# Side-chain replacements in a nanobody against fatty acid binding protein 5

The starting design is a 121-residue nanobody (VHH) that sits against a methionine-rich helix of fatty acid binding protein 5 and reaches the loops beside it.

Target sequence: MANADAFLGKWSLISSEGFEDYMKELGVGMAMRKMGNMAKPDVIITKNDDTFTVKTESTFKTSAFSFKLNEKFDENTIDGRKTQTLITLDDNNVLTQVQQWDGKETTITRKIEDGKLIVECVLNGVKCTRVYQKV

Starting binder sequence: QWQLVESGGGLVQAGGSLRLSCTASGRTFSYDIDGWYRQTAGNEREWVAFIYKKNITAYADSVKGRFTISRDNAKNTVYLQMNSLKPEDTAVYYCARHRFTKSFFNYYEYWGQGTPVTVSS

The predicted pose of the binder on its target:
């Protein structure tokens, strides 16, 4: 039985691979890619009733979004896109976030392995993996 | 209307130092980040350093520990102190200012004209 409570808490970035290339695929300009790649954000995931909130805090920018599982919502992404987004939880306890905009799609998966939050982003075959440790 | 003007470039021996300045003239508009970039002939412009607010700085790996970016708000001037210069630092150096808008895709860039730096072996 899937249980999203494992994702709740404050998570600090400990490793990142492919993020600059992922941002380039998103169309993020060079200056902002360099800034974004140097950020070491905290991610705070909370839940109130059936509504989740994912807050990202860094030196440069704080953003947040809230959602209910299996319900599409409009998301203003940290990089400035307006997407139609759906977040689902599978039987392997993997959260999958699909963002759609302008005929494009990116998929962000989140899972817990060995007590760490593993975030994988994919756009047009370009992959990014970011790993967080619980604070 | 305002412009960015770089100065302080020139010829220097390897191991030497130069201090580049970038001054905004005319009316001041708000912006978020000062940056330095450099370009050699036939190559894309590469990022060197940023300063955000007064003290939040970042550097390209190739210059870390040798270059220091700083800002004097009273003079509306950003500096790049370049120490332990190497022949591979030879380039035209450009300053830039970046202003965020609603998103990363909608930002303004303002560029200077460039100041050449030559580091002799």
């Amino acid at each position: 039985m899937a249980n999203a409570d494992a994702f709740l808490g404050k998570w600090s970035l400990i490793s990142s691979e492919g993020f600059e290339d992922y941002m380039k695929e998103l169309g993020v300009g060079m200056a902002m890619r360099k800034m974004g790649n140097m950020a070491k954000p905290d991610v705070i995931i909370t839940k109130n009733d059936d509504t989740f909130t994912v807050k990202t805090e860094s030196t440069f920018k704080t953003s947040a979004f809230s959602f209910k599982l299996n319900e599409k919502f409009d998301e203003n992404t940290i990089d400035g896109r307006k997407t139609q987004t759906l977040i689902t939880l599978d039987d392997n306890n993997v959260l999958t976030q699909v963002q759609q905009w302008d005929g494009k799609e990116t998929t962000i998966t989140r899972k817990i392995e060995d007590g760490k939050l593993i975030v994988e982003c994919v756009l047009n075959g370009v992959k990014c993996t970011r790993v967080y440790q619980k604070v | 209307q305002w412009q960015l003007v770089e100065s302080g470039g020139g010829l220097v021996q390897a191991g030497g130092s130069l201090r580049l300045s970038c001054t905004a003239s005319g009316r001041t508009f708000s912006y978020d980040i000062d940056g330095w970039y450099r370009q050699t002939a036939g190559n894309e412009r590469e990022w060197v350093a940023f300063i955000y607010k007064k003290n939040i700085t970042a550097y390209a790996d190739s210059v870390k520990g040798r270059f220091t970016i700083s800002r004097d708000n009273a003079k509306n001037t950003v500096y790049l102190q370049m120490n332990s210069l190497k022949p591979e630092d030879t380039a035209v150096y450009y300053c830039a200012r970046h202003r965020f808008t609603k998103s990363f895709f909608n930002y303004y860039e303002y560029w200077g004209q460039g100041t050449p730096v030559t580091v002799s072996s």

Numbering is sequential along each chain, without an antibody scheme. Binder Phe50 lies against target Ala31, Lys34 and Met35, while binder Ile33, Tyr37, Trp47, Ala58, Phe100 and Tyr107 also meet the helix. In CDR2, Tyr52 and Ile56 touch target Phe60. In CDR3, Phe104 reaches target Met32 and Asp79, and Phe105 reaches target Val28.

All structures and effects on binding are computed predictions rather than measurements. Each trial modifies the running best and is compared with it.

## Trial 1: Phe104Leu/Phe105Leu

Phe104Leu/Phe105Leu gives a better predicted binder and becomes the running best. Leu104 keeps the contacts with target Met32 and Asp79 and adds a backbone-to-backbone hydrogen bond to Asp79. Leu105 touches target Gly27 as well as Val28. Smaller hydrophobic side chains may let CDR3 settle closer to these loops.

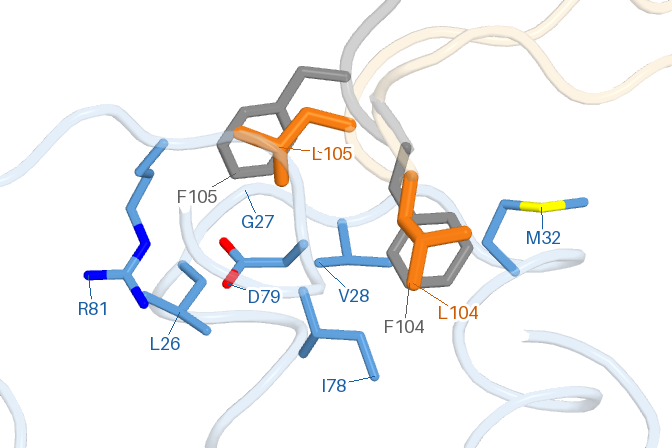
Phe104Leu/Phe105Leu near target Gly27, Val28, Met32 and Asp79, with old side chains gray, new ones orange and target residues blue. These views use one predicted model apiece and draw its polar contacts as dashes; the discussion ignores those that don't recur across predictions.

## Trial 2: Tyr59Asp/Tyr107Glu

The calculation favors Tyr59Asp/Tyr107Glu, and both replacements are kept. Binder position 59 has no stable contact either way. Tyr107 rests against target Gly29, Ala31 and Met32, whereas Glu107 only grazes the first two. Binder Ile33 gains target Ala31 and Met32, and binder Ile56 gains target Met35 as Phe100 loses it, so the benefit may be indirect.

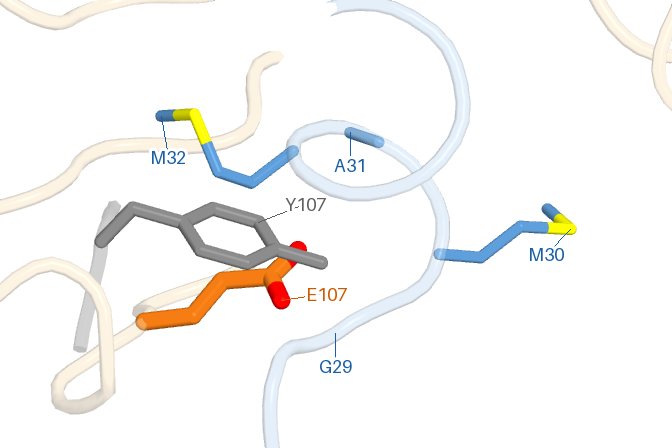
Tyr107Glu beside target Gly29, Met30, Ala31 and Met32.

## Trial 3: Leu104Asp/Leu105Asp

With Leu104Asp/Leu105Asp, the design is a far poorer predicted binder. Both positions lose their hold on the target, including the backbone bond to its Asp79, and the pose shifts. Carboxylates probably suit neither the nonpolar target Val28 and Met32 nor the like charge of Asp79.

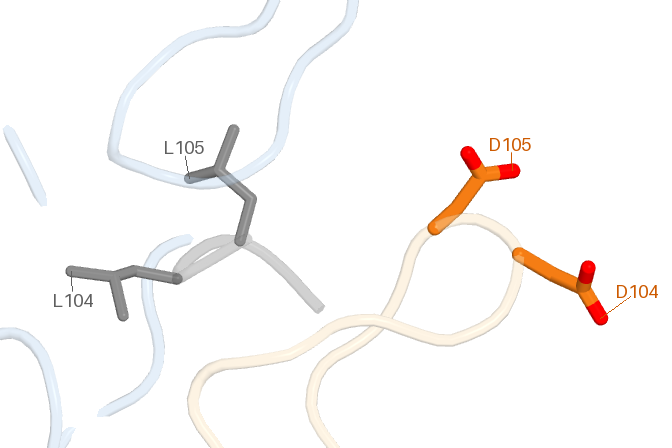
Leu104Asp/Leu105Asp, with the old binder overlaid on the new pose and no target residue near enough to draw.

## Trial 4: Phe50Leu/Ile56Arg

Phe50Leu/Ile56Arg is disfavored by the calculation. Leu50 keeps target Ala31 but trades Met30 and Lys34 for Met35. Arg56 forms a hydrogen bond to the backbone of target Thr59 while giving up Met35 and Phe60. The new bond apparently does not repay the lost nonpolar contact.

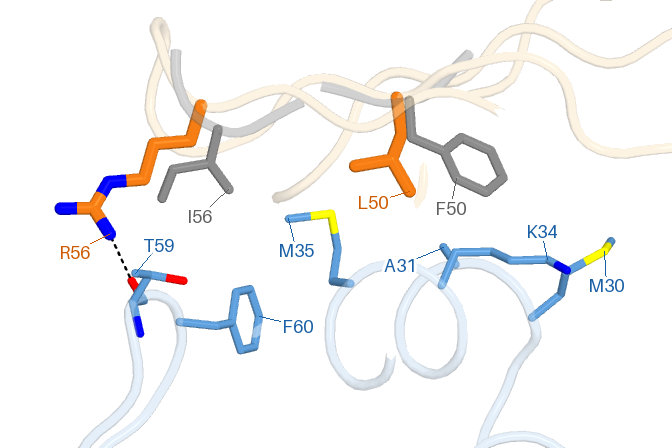
Phe50Leu/Ile56Arg with target Met30, Ala31, Lys34, Met35, Thr59 and Phe60.

## Trial 5: Phe50Asp/Thr57Phe

The calculation strongly disfavors Phe50Asp/Thr57Phe. In the running best, Phe50 covers target Met30, Ala31 and Lys34, and Thr57 brushes target Met35 and Met38. The variant cannot be placed reliably, so its contacts are unknown. Burying a charge at position 50 is a plausible cause, though Phe57 may contribute.

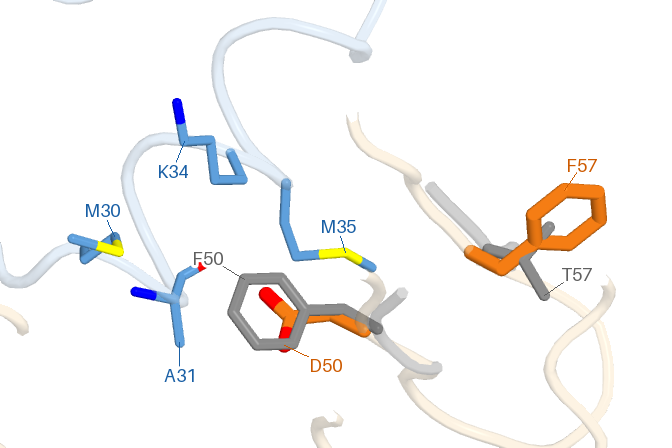
Phe50Asp/Thr57Phe with target Met30, Ala31, Lys34 and Met35.

## Trial 6: His98Gly

His98Gly makes a much poorer predicted binder. The histidine touches target Ala31, and without it no dependable pose emerges. Glycine removes the side chain and loosens the backbone, so His98 may support the shape of CDR3 as well as supplying a contact.

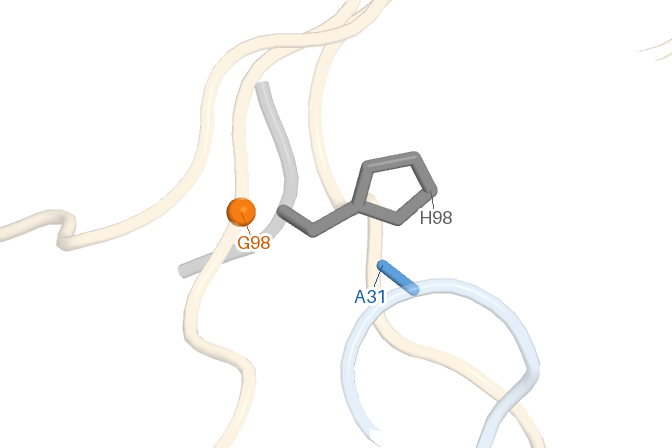
His98Gly near target Ala31, with the variant overlaid on the earlier design's pose.

## Trial 7: Tyr52Asn/Thr101Gly

Tyr52Asn/Thr101Gly is a poorer predicted binder than the running best. The tyrosine ring leans on target Phe60, which the shorter asparagine scarcely reaches. Binder position 101 has no lasting contact in either form. Binder Ile33 and Ile56 also lose target Met32 and Met35, respectively, suggesting a looser fit.

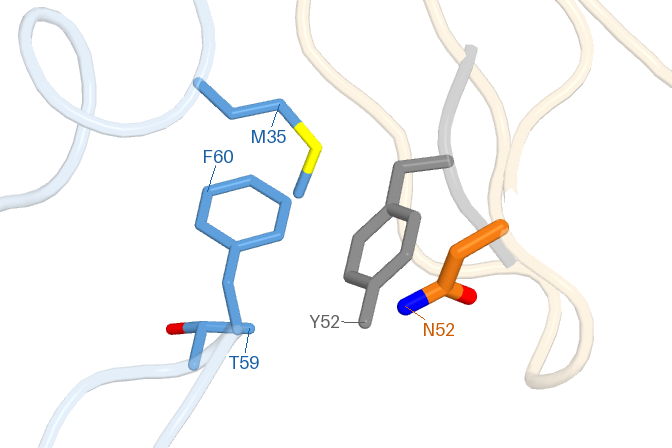
Tyr52Asn beside target Met35, Thr59 and Phe60.

## Trial 8: Phe100Met

The calculation disfavors Phe100Met. Both side chains contact target Met32, and binder Tyr52 even gains target Met35, so the contacts do not explain the result. A rigid ring may fill this space better than a flexible chain.

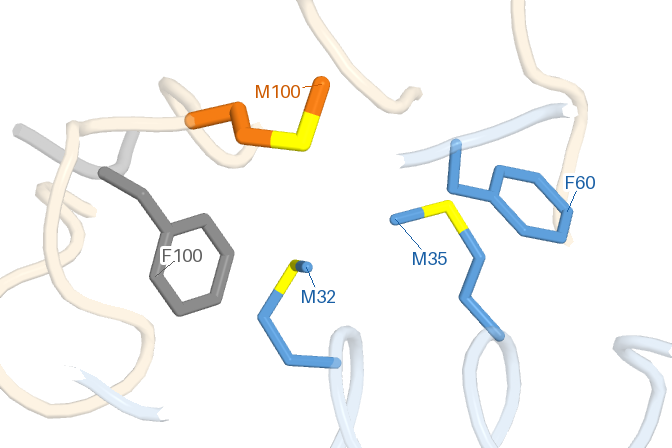
Phe100Met with target Met32, Met35 and Phe60.

## Trial 9: Tyr52Asn

On its own, Tyr52Asn yields a poorer predicted binder. Position 52 exchanges target Phe60 for Met35, and binder Ile33 again loses target Met32. New CDR3 contacts with target Gly29 and Ala31, including a backbone hydrogen bond, seem insufficient to compensate.

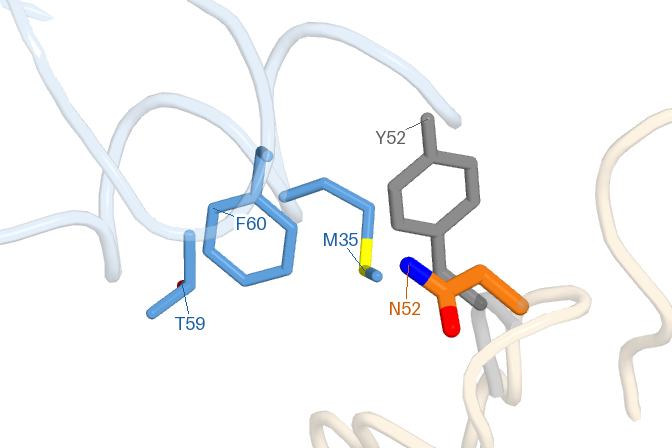
Tyr52Asn with target Met35, Thr59 and Phe60.

## Trial 10: Ala58Val/Phe100Tyr

Ala58Val/Phe100Tyr is favored by the calculation and succeeds the trial 2 design as the running best. Ala58 only skims target Met35 and Met38, whereas the larger valine rests against Lys34 and Met35. Tyr100 keeps the contact with target Met32 and adds a hydrogen bond to its backbone. Binder Ser103 and Leu105 also gain target Gly80 and Arg81, respectively. Either replacement could account for the improvement.

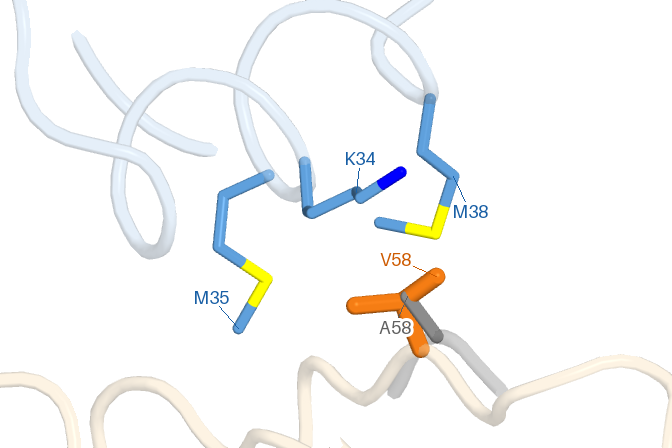
Ala58Val beside target Lys34, Met35 and Met38.

## Trial 11: Ile56Met

Ile56Met produces a poorer predicted binder. Isoleucine contacts target Phe60, while methionine makes only a glancing contact with target Thr59. Binder Phe50 loses target Met30, and binder Leu105 loses target Arg81. These losses appear to outweigh CDR3 gains at target Gly29 and Ala31.

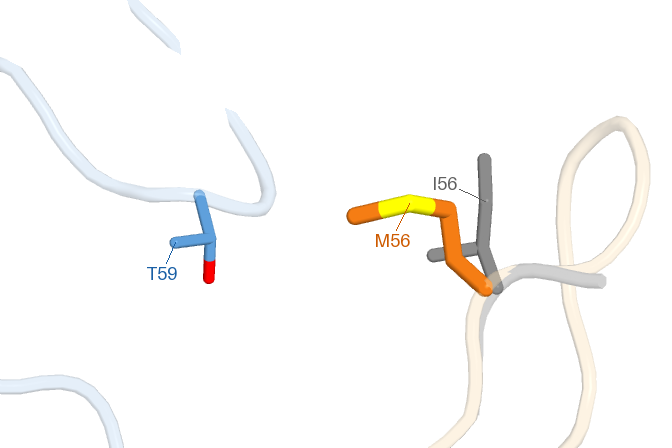
Ile56Met near target Thr59, with the old binder overlaid on the new pose.

## Trial 12: Ile51Leu/Tyr100Phe

Ile51Leu/Tyr100Phe is heavily disfavored by the calculation. Phe100 touches target Ala31 and Met32 but, lacking a hydroxyl, loses the hydrogen bond. Position 51 gives up its faint contact with target Met35, and binder Ile33, Phe50 and Val58 each lose a helix contact. Both the missing bond and altered support for CDR2 may matter.

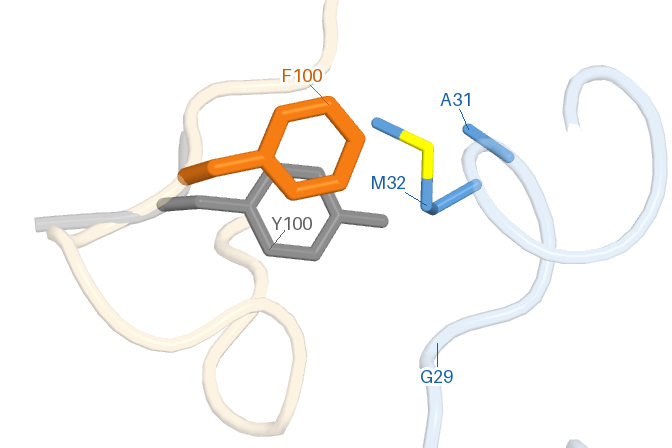
Tyr100Phe with target Gly29, Ala31 and Met32.

## Trial 13: Phe50Trp/Ile51Asn

Phe50Trp/Ile51Asn gives a far poorer predicted binder. Trp50 keeps target Ala31 and Lys34 but exchanges Met30 for Met35. Asn51 lacks isoleucine's light touch on the target, and binder Ile56 loses target Phe60. The bulkier ring, its newly polar neighbor or both may disturb CDR2.

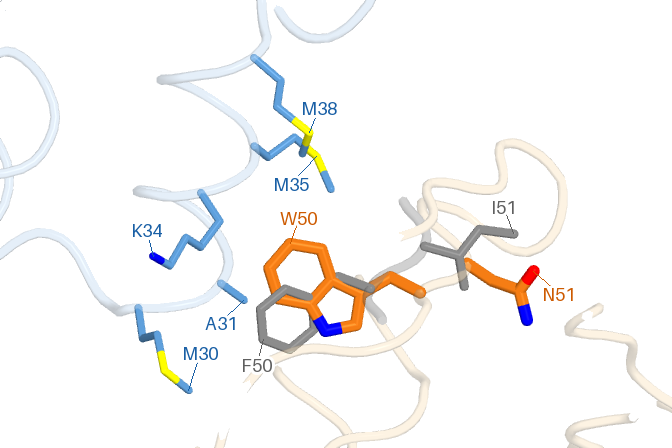
Phe50Trp/Ile51Asn with target Met30, Ala31, Lys34, Met35 and Met38.

## Trial 14: Tyr52Asn

Made in the current running best, Tyr52Asn is favored by the calculation and is carried forward. Position 52 loses target Phe60 but keeps Met35. Binder Lys54 gains a hydrogen bond to the backbone of target Thr59, and binder Ile56 gains target Met35. Only Ala58Val/Phe100Tyr separates this background from that of trial 9, so that pair may let CDR2 profit from a smaller side chain.

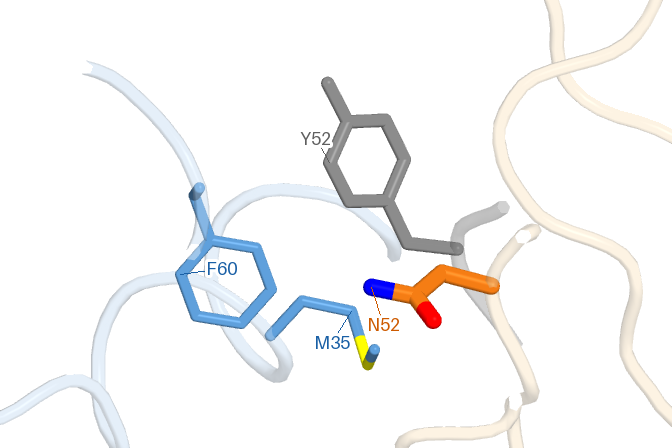
Tyr52Asn beside target Met35 and Phe60.

## Trial 15: Tyr31Asp/Ile56Met

Tyr31Asp/Ile56Met is a better predicted binder and becomes the running best. Binder Tyr31 has no stable contact, but Asp31 forms a salt bridge with target Lys61. Met56 retains target Met35 and Phe60 while losing Met38, and binder Tyr37 and Phe50 pick up target Met30. Given trial 11, the charge pair is the likelier source of the gain, though it is not tested alone and the background has changed.

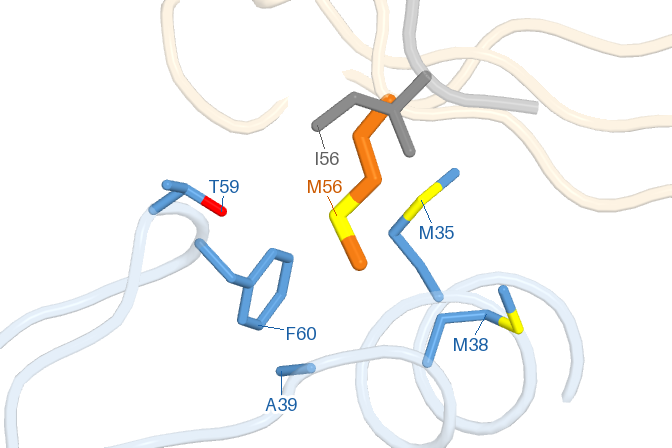
Ile56Met with target Met35, Met38, Thr59 and Phe60.

## Trial 16: Val58Phe/Ser103Asn

The calculation strongly disfavors Val58Phe/Ser103Asn. Position 58 keeps target Met38 but moves from Lys34 to Met35. Ser103 hydrogen-bonds to the backbone of target Asp79, whereas Asn103 simply touches target Gly80. The salt bridge to target Lys61 also disappears, suggesting that the added bulk unsettles the wider interface.

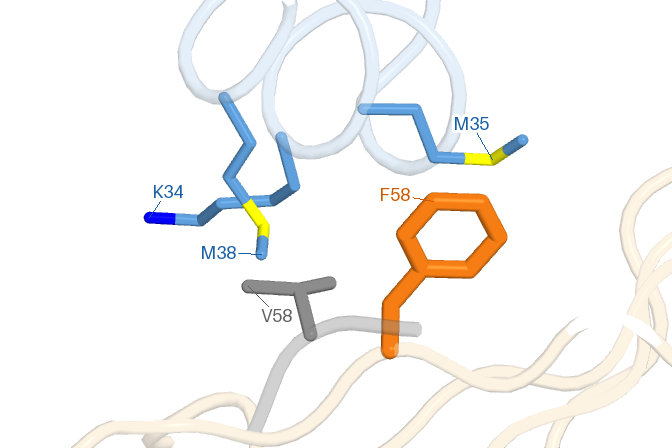
Val58Phe beside target Lys34, Met35 and Met38.

## Trial 17: Tyr100Phe/Ser103Tyr

With Tyr100Phe/Ser103Tyr, the design is a poorer predicted binder. Phe100 stays against target Met32, and Tyr103 lies on target Asp79 and Gly80, but both positions lose their hydrogen bonds. The backbone bond to Asp79 passes from binder Leu104 to Leu105. Ring contacts seem an incomplete substitute for well-placed hydroxyls.

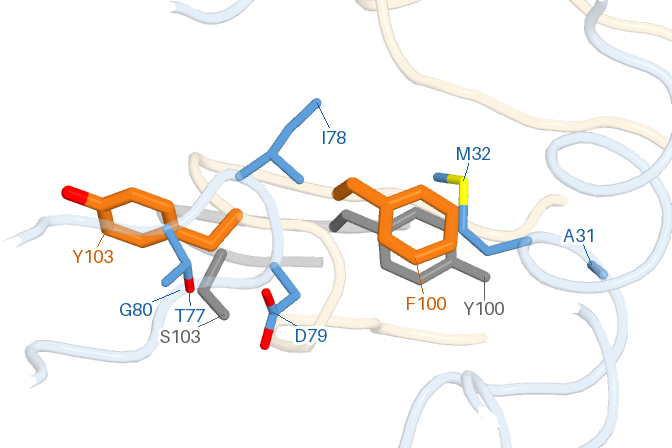
Tyr100Phe/Ser103Tyr with target Ala31, Met32, Ile78, Asp79 and Gly80.

## Trial 18: Ile51Pro/Ser103Met

Ile51Pro/Ser103Met makes a much poorer predicted binder. The slight contact with target Met35 and serine's bond to target Asp79 both vanish, and the nanobody adopts another pose. Proline may distort the strand entering CDR2, and methionine has no hydroxyl to offer.

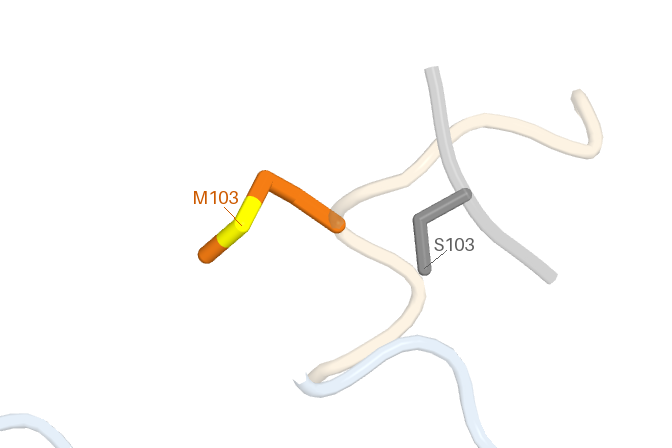
Ser103Met, with the old binder overlaid on the new pose and no target residue near enough to draw.

## The resulting design and the target's preferences

The overall best is the trial 15 design, a far better predicted binder than the start, with a confidently modelled interface. It carries Tyr31Asp/Tyr52Asn/Ile56Met/Ala58Val/Tyr59Asp/Phe100Tyr/Phe104Leu/Phe105Leu/Tyr107Glu.

Final binder sequence: QWQLVESGGGLVQAGGSLRLSCTASGRTFSDDIDGWYRQTAGNEREWVAFINKKNMTVDADSVKGRFTISRDNAKNTVYLQMNSLKPEDTAVYYCARHRYTKSLLNEYEYWGQGTPVTVSS

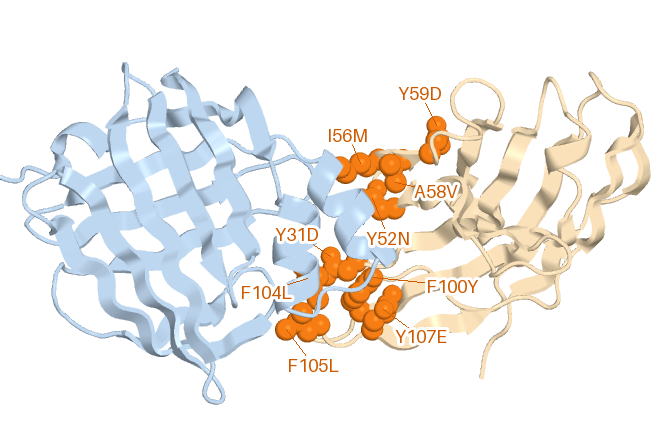
The whole final complex, with the target pale blue, the binder pale orange and side chains that differ from the start as orange spheres.

The predictions favor a closely fitted, largely hydrophobic face over the target helix from Met30 to Met38. Binder Ile33, Tyr37, Trp47, Phe50 and His98 supply much of it, with a modest nonpolar side chain such as valine at 58. The neighboring target loops suit a hydrophobic residue at binder position 56, against target Phe60, and leucines at 104 and 105.

They also favor polar anchors around that face: binder Tyr100, Lys54 and Ser103 bond to the backbones of target Met32, Thr59 and Asp79, respectively, and an acid at binder position 31 pairs with target Lys61.

The calculation disfavors glycine at binder position 98 and methionine at 100. On the evidence of paired replacements, it also argues against acids at 50, 104 and 105, extra bulk at 58 and 103, and replacing Phe50 or Ile51. Choices at 52, and possibly 56, depend on the surrounding residues and deserve a fresh prediction whenever those change.